The target is a putative zinc-finger domain-containing protein from Burkholderiales.

Target sequence: MALKITCKEVHRLTSEGLDRELSMVERTRMQVHLLMCHACRTFTDQMQLLRHAMRQLLPPSGDDRRGGGQ

Starting minibinder sequence: SPFKKFSEKELERVAKGLPEEVVDAAANFIKDHLSPDELEEIIFEAMKRLLRPIGSKKKIAALLYAVRKRLSGKLREKFDKIAERLIAEL

This is the structural model for those sequences.
């Protein structure tokens, strides 16, 4: 009961996790569901792949001003 | 068309400069997950979160344009609705 969440909640948490840290409870509930639901696991995995790839389009970090090039 | 405010030739030019890996990952994500109506809003919010940091509406539109070209049929129609919203909000 306390560890179960719906596929819809997993999709929502996966998306929200792009912007914020998920709590330990949220992460645990997600992980239990991902063991049992291939579709949610695929969604989460592909979201992370897309996030990683999209970093190539980001402007240089605001903290990385003039770090390398004079 | 979600790209009414853009020159198609300009979008195509910018899209050619995008890393293939990025276009592939975005297109695969849409192909694999957008078909169920229940995921449309979640995917819209996720794409908004992923795209906003790019900071260039032209680059965002070019990426969406490139992804659109890999879609067809009803999936492309669903994507067009989401792309229009993304361009309007970003």
């Amino acid at each position: 009961m306390a560890l179960k969440i719906t596929c819809k909640e997993v999709h929502r948490l996966t998306s929200e996790g792009l912007d914020r840290e998920l709590s330990m409870v949220e992460r645990t509930r997600m992980q239990v569901h991902l063991l049992m639901c291939h579709a949610c696991r695929t969604f989460t995995d592909q979201m992370q792949l897309l996030r990683h790839a999209m970093r190539q389009l980001l402007p240089p970090s605001g903290d990385d001003r003039r770090g390398g090039g004079q | 068309s979600p790209f009414k405010k853009f020159s198609e030739k300009e979008l195509e030019r910018v899209a050619k400069g995008l890393p293939e890996e990025v276009v592939d990952a975005a297109a695969n994500f849409i192909k694999d997950h957008l078909s169920p109506d229940e995921l449309e809003e979640i995917i819209f919010e996720a794409m908004k979160r992923l795209l906003r940091p790019i900071g260039s509406k032209k680059k965002i539109a070019a990426l969406l344009y490139a992804v659109r070209k890999r879609l067809s049929g009803k999936l492309r129609e669903k994507f067009d609705k989401i792309a229009e919203r993304l361009i309007a909000e970003l």

All structures and outcomes here are computed predictions, with no experimental confirmation.

## Candidate 1: P53Y

The binder is modified through P53Y, and its predicted affinity for the target falls. Pro53, in the binder's third helix, only grazes the target's Leu58 and Pro59. Tyrosine reaches further, lying against target Arg51 and Arg55 and hydrogen-bonding to the backbone of target Leu18.

Elsewhere, binder Pro19, Glu21 and Val22 lose contacts with target Gln56, including a hydrogen bond, and pick up Leu57 or Leu58. This rearrangement may cost more than the tyrosine gains. The starting design remains the parent sequence, the best so far and the one that receives the next edit.

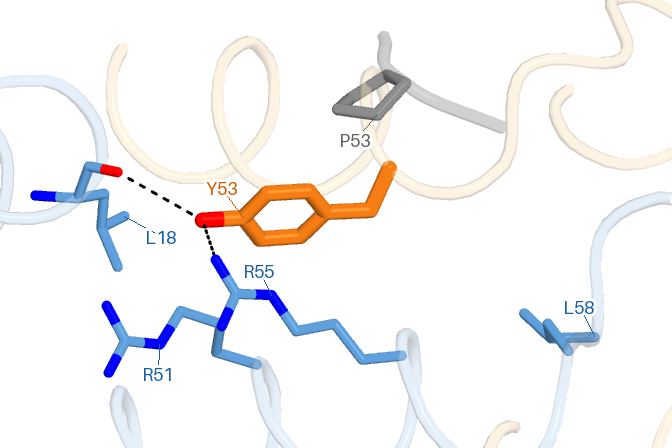
P53Y, with the old side chain in gray, the new one in orange, and target Leu18, Arg51, Arg55 and Leu58 in blue. Here and below, any dashes link polar atoms that lie close in one sampled model; some don't hold up in repeat predictions, and the text doesn't count them.

## Candidate 2: F6Y and D32N

The variant with F6Y and D32N is predicted to be a better binder than the parent sequence. Binder position 6 lies in a loop and makes no lasting contact with the target as either residue. In the second helix, Asn32 keeps the hydrogen bond that Asp32 makes to target Gln46, although neither it nor binder His33 now packs against that glutamine.

A neutral amide may suit the uncharged Gln46 better than a carboxylate, which is costly to draw out of water. The edits arrive together, however, so neither can take the credit. Both enter the parent sequence.

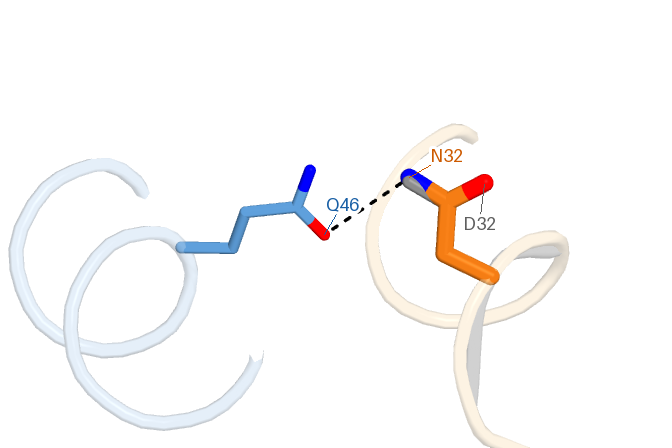
D32N beside target Gln46.

## Candidate 3: I42E and L50F

Much weaker binding is computed for I42E with L50F, both in the binder's third helix. Glu42 keeps the isoleucine's contact with target His11 and adds a salt bridge to Lys8. Phe50 keeps the leucine's contacts with target Leu18, Leu50 and Arg51 and extends to Met47 and Met54, while binder Leu51 loses its hold on Met54.

Added contacts need not mean a better fit. The ring may crowd a hydrophobic patch, or the glutamate may be a poor substitute for a nonpolar side chain; this pair cannot tell us which. Neither edit is kept.

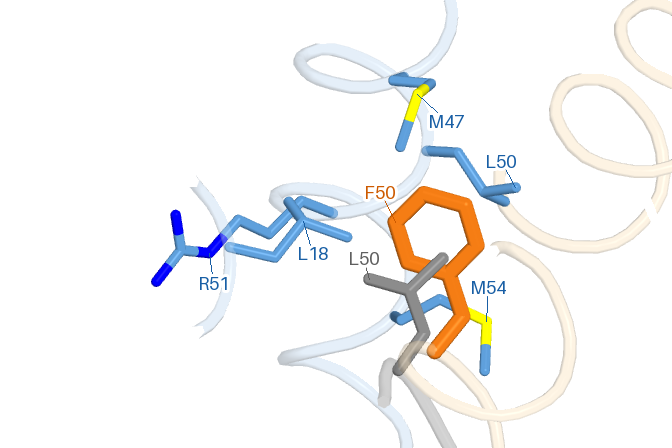
L50F among target Leu18, Met47, Leu50, Arg51 and Met54.

## Candidate 4: V22M

With V22M, the binder is expected to rank below the parent sequence. Val22, in the second helix, rests against target Ala53, Gln56 and Leu57. Methionine exchanges the Gln56 contact for one with Met54, and binder Pro19 also parts from Gln56. As with P53Y, a poorer prediction accompanies lost contact with this glutamine, suggesting that compact valine helps seat the binder here. Val22 stays.

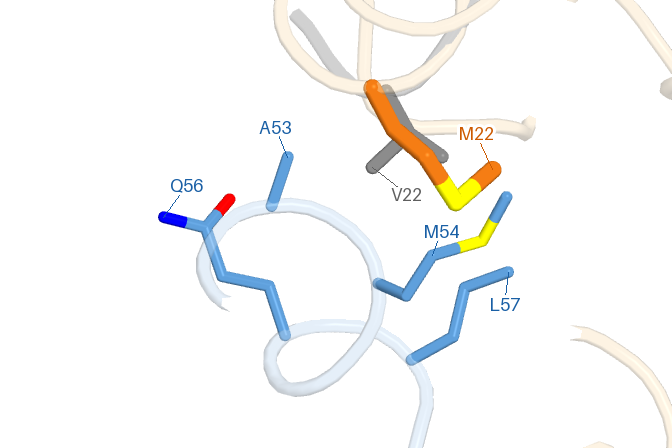
V22M with target Ala53, Met54, Gln56 and Leu57.

## Candidate 5: A46W

The A46W variant's modelled affinity for the target decreases sharply. Ala46, in the binder's third helix, sits against target Met47. Tryptophan retains that contact and spreads across target Thr14, Ser15, Leu18 and Phe43. The likely difficulty is space: where helices approach closely enough for alanine to touch, a rigid indole is hard to fit without straining the surrounding packing. The edit is dropped.

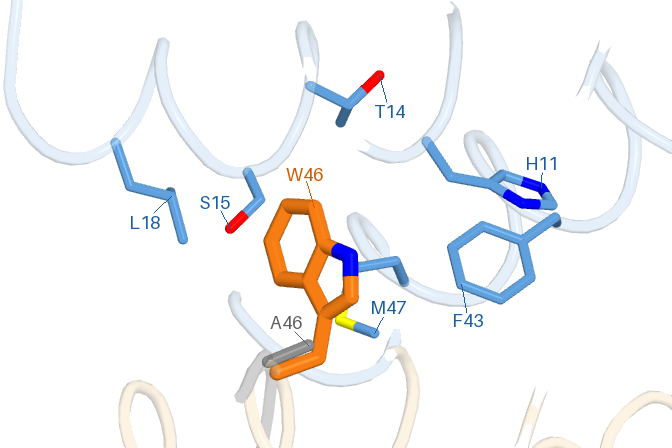
A46W with target His11, Thr14, Ser15, Leu18, Phe43 and Met47.

## Candidate 6: I54L

According to the prediction, I54L makes the binder about as good at holding the target as before. In this comparison, Ile54 of the third helix touches target Met54 and Leu57. Leucine keeps both and adds Leu58, while binder Lys59 gains a hydrogen bond to the backbone of target Leu57. The two side chains share their size and nonpolar character, and the site seems indifferent to their branching. The parent sequence keeps Ile54.

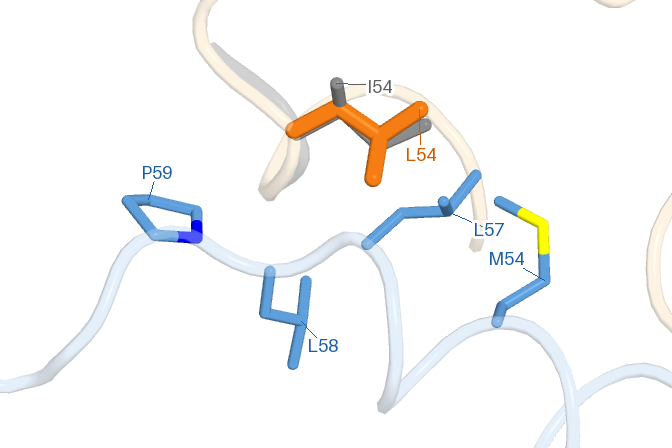
I54L near target Met54, Leu57, Leu58 and Pro59.

## Candidate 7: E45L

The edit E45L is made to the binder, and its predicted affinity falls. Glu45, in the third helix, only brushes target Ser15, and leucine does the same, so the contacts do not explain the loss. One possibility is that a charged residue simply suits a partly exposed position better than a greasy one. Glu45 is retained.

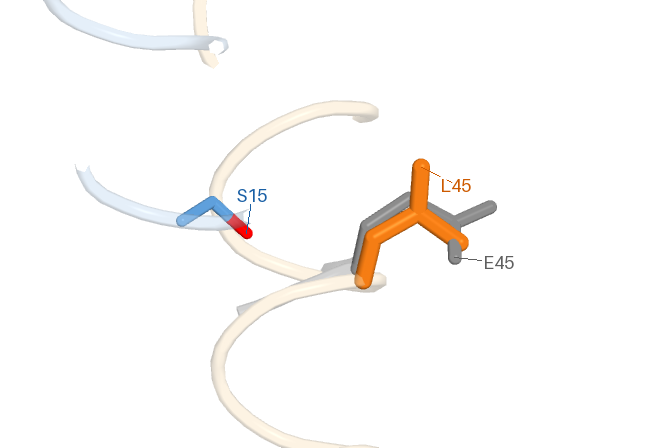
E45L near target Ser15.

## Candidate 8: L39D

The L39D variant is predicted to bind about as well as the parent sequence. Leu39, in the binder's third helix, leans on target His11, whereas aspartate finds no stable partner on the target. Binder Ile42 meanwhile gains contact with target Lys8. Either the leucine contributes little or the new contact makes up for it. The edit is not carried forward.

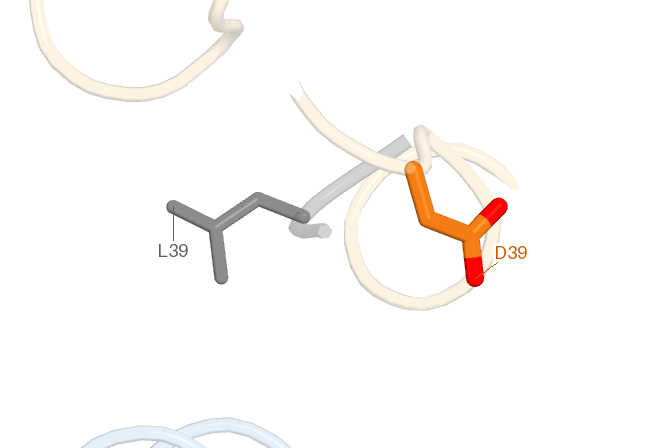
L39D, with the old binder laid onto the new pose and no target residue close enough to draw.

## Candidate 9: A46F

For A46F, the computed result is much weaker binding. Where binder Ala46 touches target Met47, phenylalanine also reaches target Leu18 and Leu50. These are chemically suitable partners for a nonpolar ring, yet the result repeats that of tryptophan. Together, the two edits suggest that this position has too little room for an aromatic side chain. Ala46 stays.

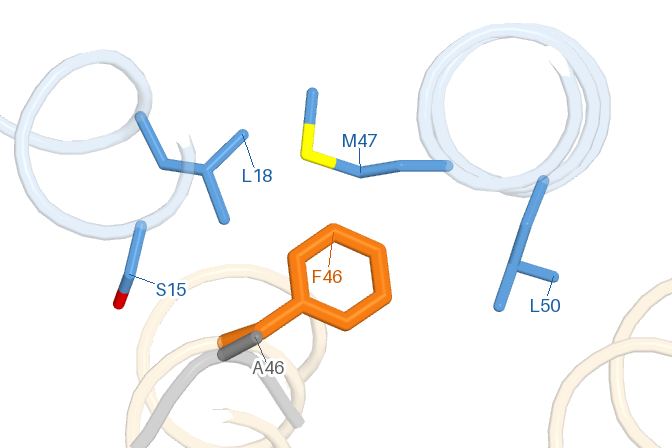
A46F with target Ser15, Leu18, Met47 and Leu50.

## Candidate 10: A26G

With A26G, the binder is expected to rank alongside the parent sequence. Ala26, in the second helix, makes only glancing contact with target Leu50, as does glycine. The methyl group appears to add little to the interface, and glycine's usual tendency to loosen a helix brings no evident penalty here. The parent sequence is unchanged.

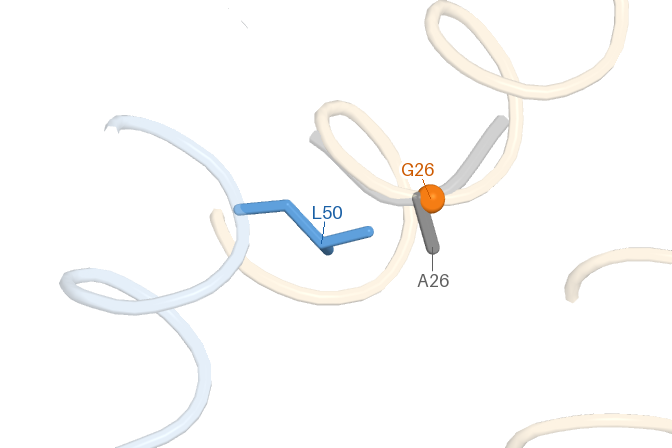
A26G near target Leu50.

## Candidate 11: R49K

The R49K variant's predicted affinity for the target increases. Arg49, in the binder's third helix, lies along target Ser15, Glu16, Leu18 and Asp19, with a hydrogen bond to Ser15 and a salt bridge to Asp19. Lysine preserves the salt bridge and the packing against Leu18 and Asp19. It hydrogen-bonds to the backbone of Ser15 and no longer lies against Ser15 or Glu16.

Its compact ammonium group may fit between that backbone and the aspartate more easily than arginine's broad guanidinium. R49K joins F6Y and D32N in the parent sequence.

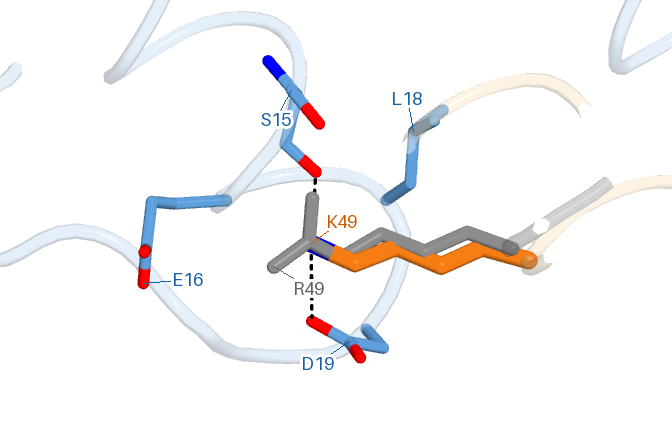
R49K with target Ser15, Glu16, Leu18 and Asp19.

## Candidate 12: I30L and K49R

According to the prediction, I30L with K49R leaves the binder's hold on the target about the same. Binder position 30, in the second helix, has no persistent target contact before or after. Arg49 resumes its earlier contacts, and the backbone of binder Ala46 gains a hydrogen bond to target Ser15.

Restoring arginine alone should undo the previous gain, so Leu30 may compensate indirectly, but it is never tested by itself. Neither edit is adopted.

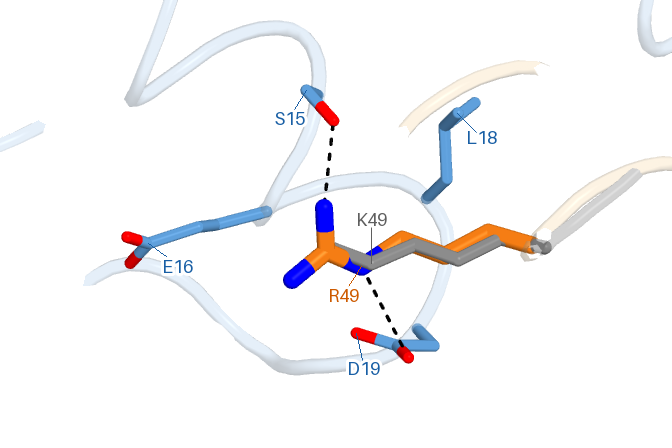
K49R in the variant with I30L, beside target Ser15, Glu16, Leu18 and Asp19.

## Candidate 13: G17S and K49R

The binder is altered through G17S and K49R, and its modelled affinity falls. Neither glycine nor serine at position 17, in the first helix, steadily engages the target. Arg49 again spreads over target Ser15 and Glu16 while pairing with Asp19, and binder Asn32 gains packing against target Gln46. The loss is consistent with giving up lysine, though a contribution from Ser17 cannot be excluded. The parent sequence stands.

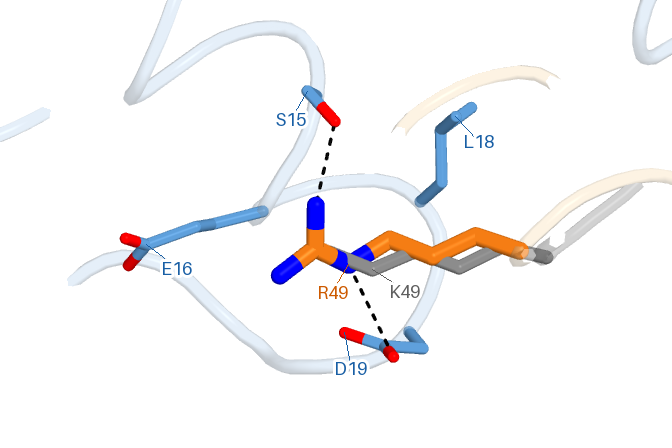
K49R in the variant with G17S, beside target Ser15, Glu16, Leu18 and Asp19.

## Candidate 14: K9E and K49R

The variant with K9E and K49R is predicted to be a worse binder than the parent sequence. K9E reverses a charge in the binder's first helix, with no sustained target contact either way. Arg49 makes its familiar contacts with target Ser15, Glu16, Leu18 and Asp19. The charge reversal could matter indirectly, but none of the candidates restoring arginine improves on lysine. Both edits are set aside.

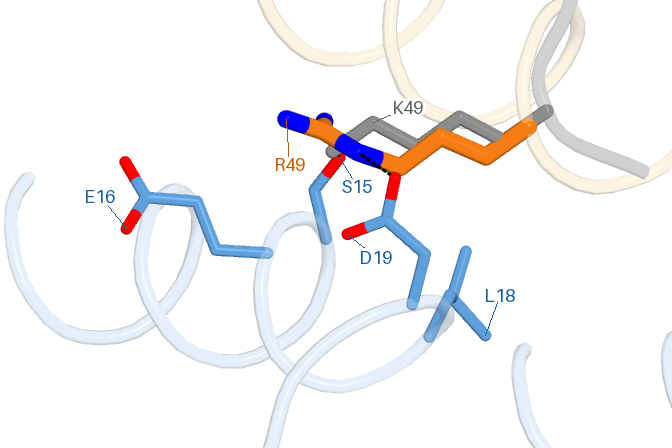
K49R in the variant with K9E, beside target Ser15, Glu16, Leu18 and Asp19.

## Candidate 15: F29K and L51F

Far weaker binding is computed for F29K with L51F. In the parent sequence, Phe29 of the second helix nestles among target Phe43, Gln46, Met47 and Leu50, and Leu51 of the third helix meets target Met54. The variant cannot be placed reliably on the target, so its contacts are unknown.

Putting a charge where a ring covers a largely hydrophobic patch is a plausible cause, although extra bulk at position 51 may also contribute. Neither edit is kept.

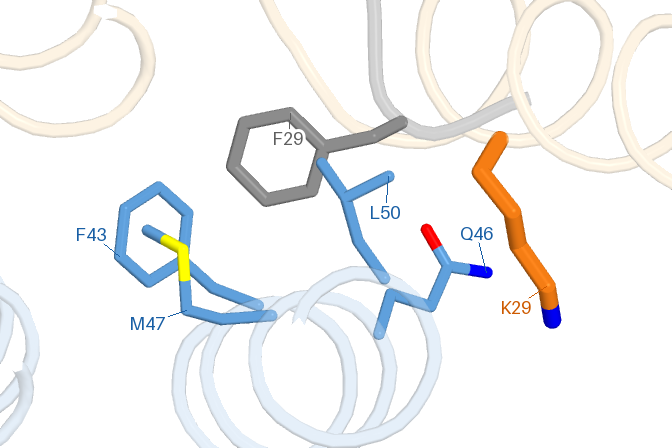
F29K, with the variant laid onto the earlier design's pose, beside target Phe43, Gln46, Met47 and Leu50.

## Candidate 16: L50Q

With L50Q, the binder is expected to rank far below the parent sequence. The binder's Leu50 lies against target Leu18, Arg51 and the target's own Leu50. Glutamine keeps the first two but loses the contact with target Leu50, while binder Ile54 picks up target Met54.

A polar amide probably sheds water here without finding hydrogen bonds in return. Unlike L50F, this edit comes alone, so it points directly to the importance of the position. Leucine stays.

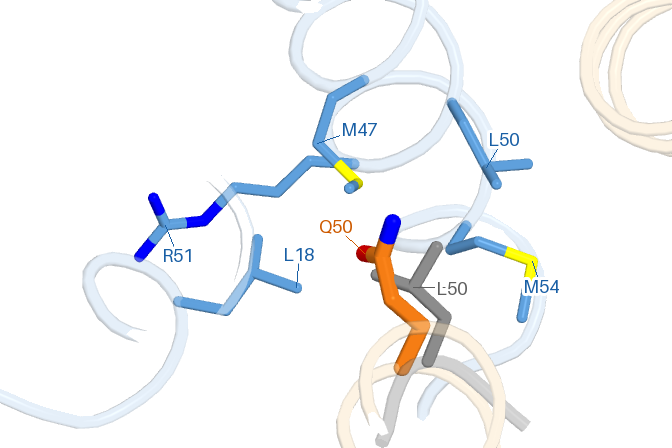
L50Q among target Leu18, Met47, Leu50, Arg51 and Met54.

## Candidate 17: K49L

The K49L variant's predicted affinity decreases steeply. Like binder Lys49, leucine touches target Leu18 and Asp19, but its side chain can form neither the salt bridge to Asp19 nor the hydrogen bond to Ser15. Both lysine and arginine supply such interactions, which suggests that the positively charged tip is central to this position. Lys49 is retained.

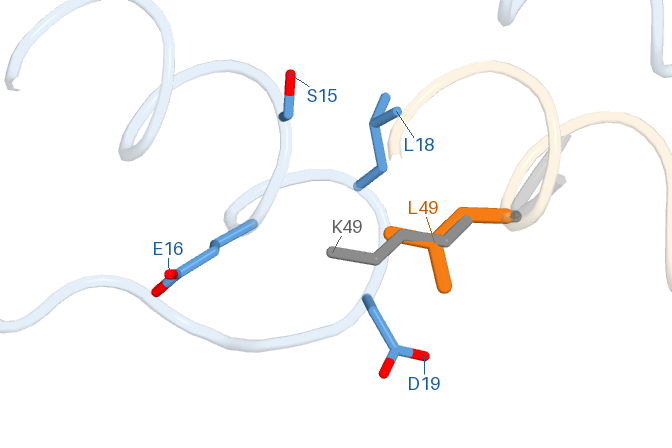
K49L with target Ser15, Glu16, Leu18 and Asp19.

## Candidate 18: E77K

According to the prediction, E77K makes little difference to how well the binder holds the target. Position 77 is in the binder's fifth helix, where neither glutamate nor lysine has a regular partner on the target. That separation probably explains why even a charge reversal is tolerated. The parent sequence keeps Glu77.

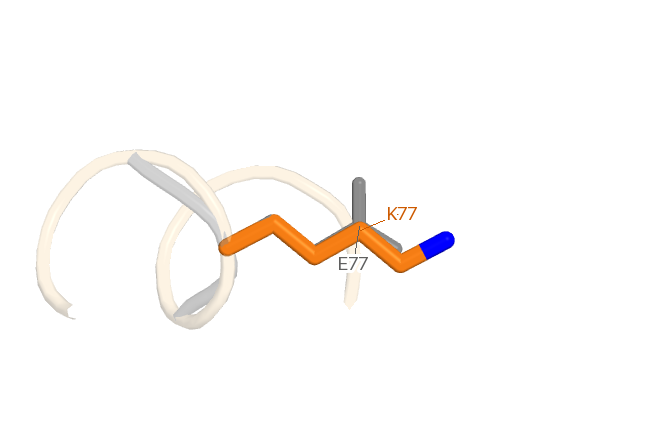
E77K, with no target residue near enough to be drawn.

## Candidate 19: L63H

The binder is modified through L63H, and its computed affinity holds roughly steady. Leu63, in the fourth helix, touches target Met54, and histidine reaches both Met54 and Leu57. Binder Val22 also gains Met54, while binder Lys59 settles against target Leu57 and hydrogen-bonds to its backbone. Binder Pro19 loses its contact with Leu57. These gains and losses may balance, and the edit is not carried forward.

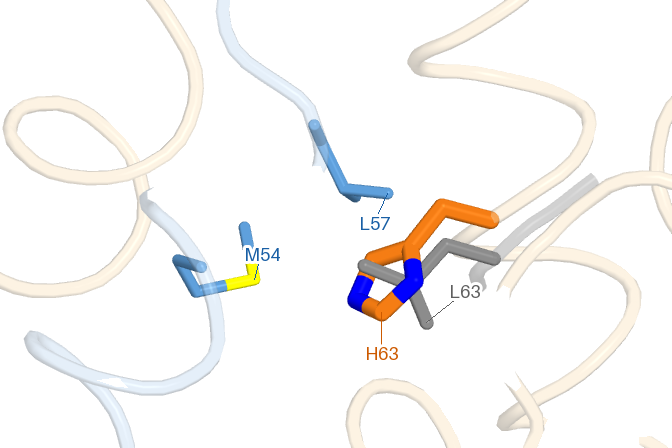
L63H beside target Met54 and Leu57.

## The final design and what the target favors

The best design overall is candidate 11, which carries F6Y, D32N and R49K. It is predicted to bind far better than the starting design, and its interface is modelled with confidence.

Final sequence: SPFKKYSEKELERVAKGLPEEVVDAAANFIKNHLSPDELEEIIFEAMKKLLRPIGSKKKIAALLYAVRKRLSGKLREKFDKIAERLIAEL

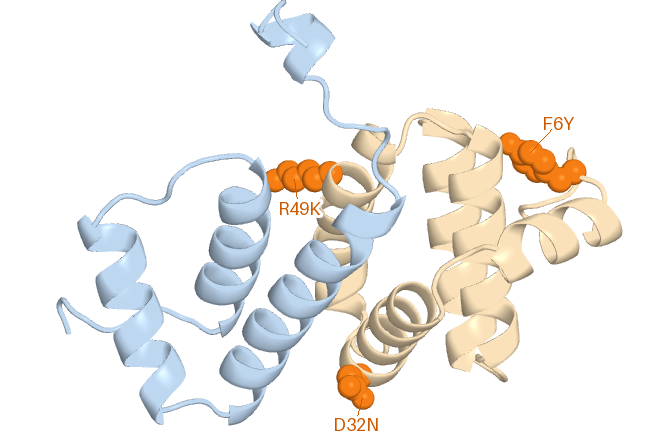
The whole final complex, with the target in pale blue, the binder in pale orange, and the side chains changed by F6Y, D32N and R49K as orange spheres.

The predictions favor a closely fitted hydrophobic center, carried by the binder's second and third helices. Position 46 calls for a small residue, alanine, against target Met47. Position 50 favors leucine against target Leu18, Leu50 and Arg51. Binder Phe29, over target Phe43, Met47 and Leu50, and binder Leu51, against Met54, also appear worth keeping, though they are only tested together.

Around this center, the predictions favor a positive charge at binder position 49, preferably lysine, to pair with target Asp19 and the backbone of Ser15. Binder Asn32 and His33 hydrogen-bond to target Gln46, with the benefit of Asn32 seen only alongside Tyr6. Near target Gln56, the preferred arrangement keeps binder Val22 compact and Pro53 in place. Binder positions 26, 39, 54, 63 and 77 tolerate the edits tried without gaining from them.

On these predictions, the changes to avoid are aromatic bulk at binder position 46, a polar amide at 50, loss of the charge at 49, and probably a charge at 29. Methionine at 22, leucine at 45 and tyrosine at 53 carry lesser predicted costs.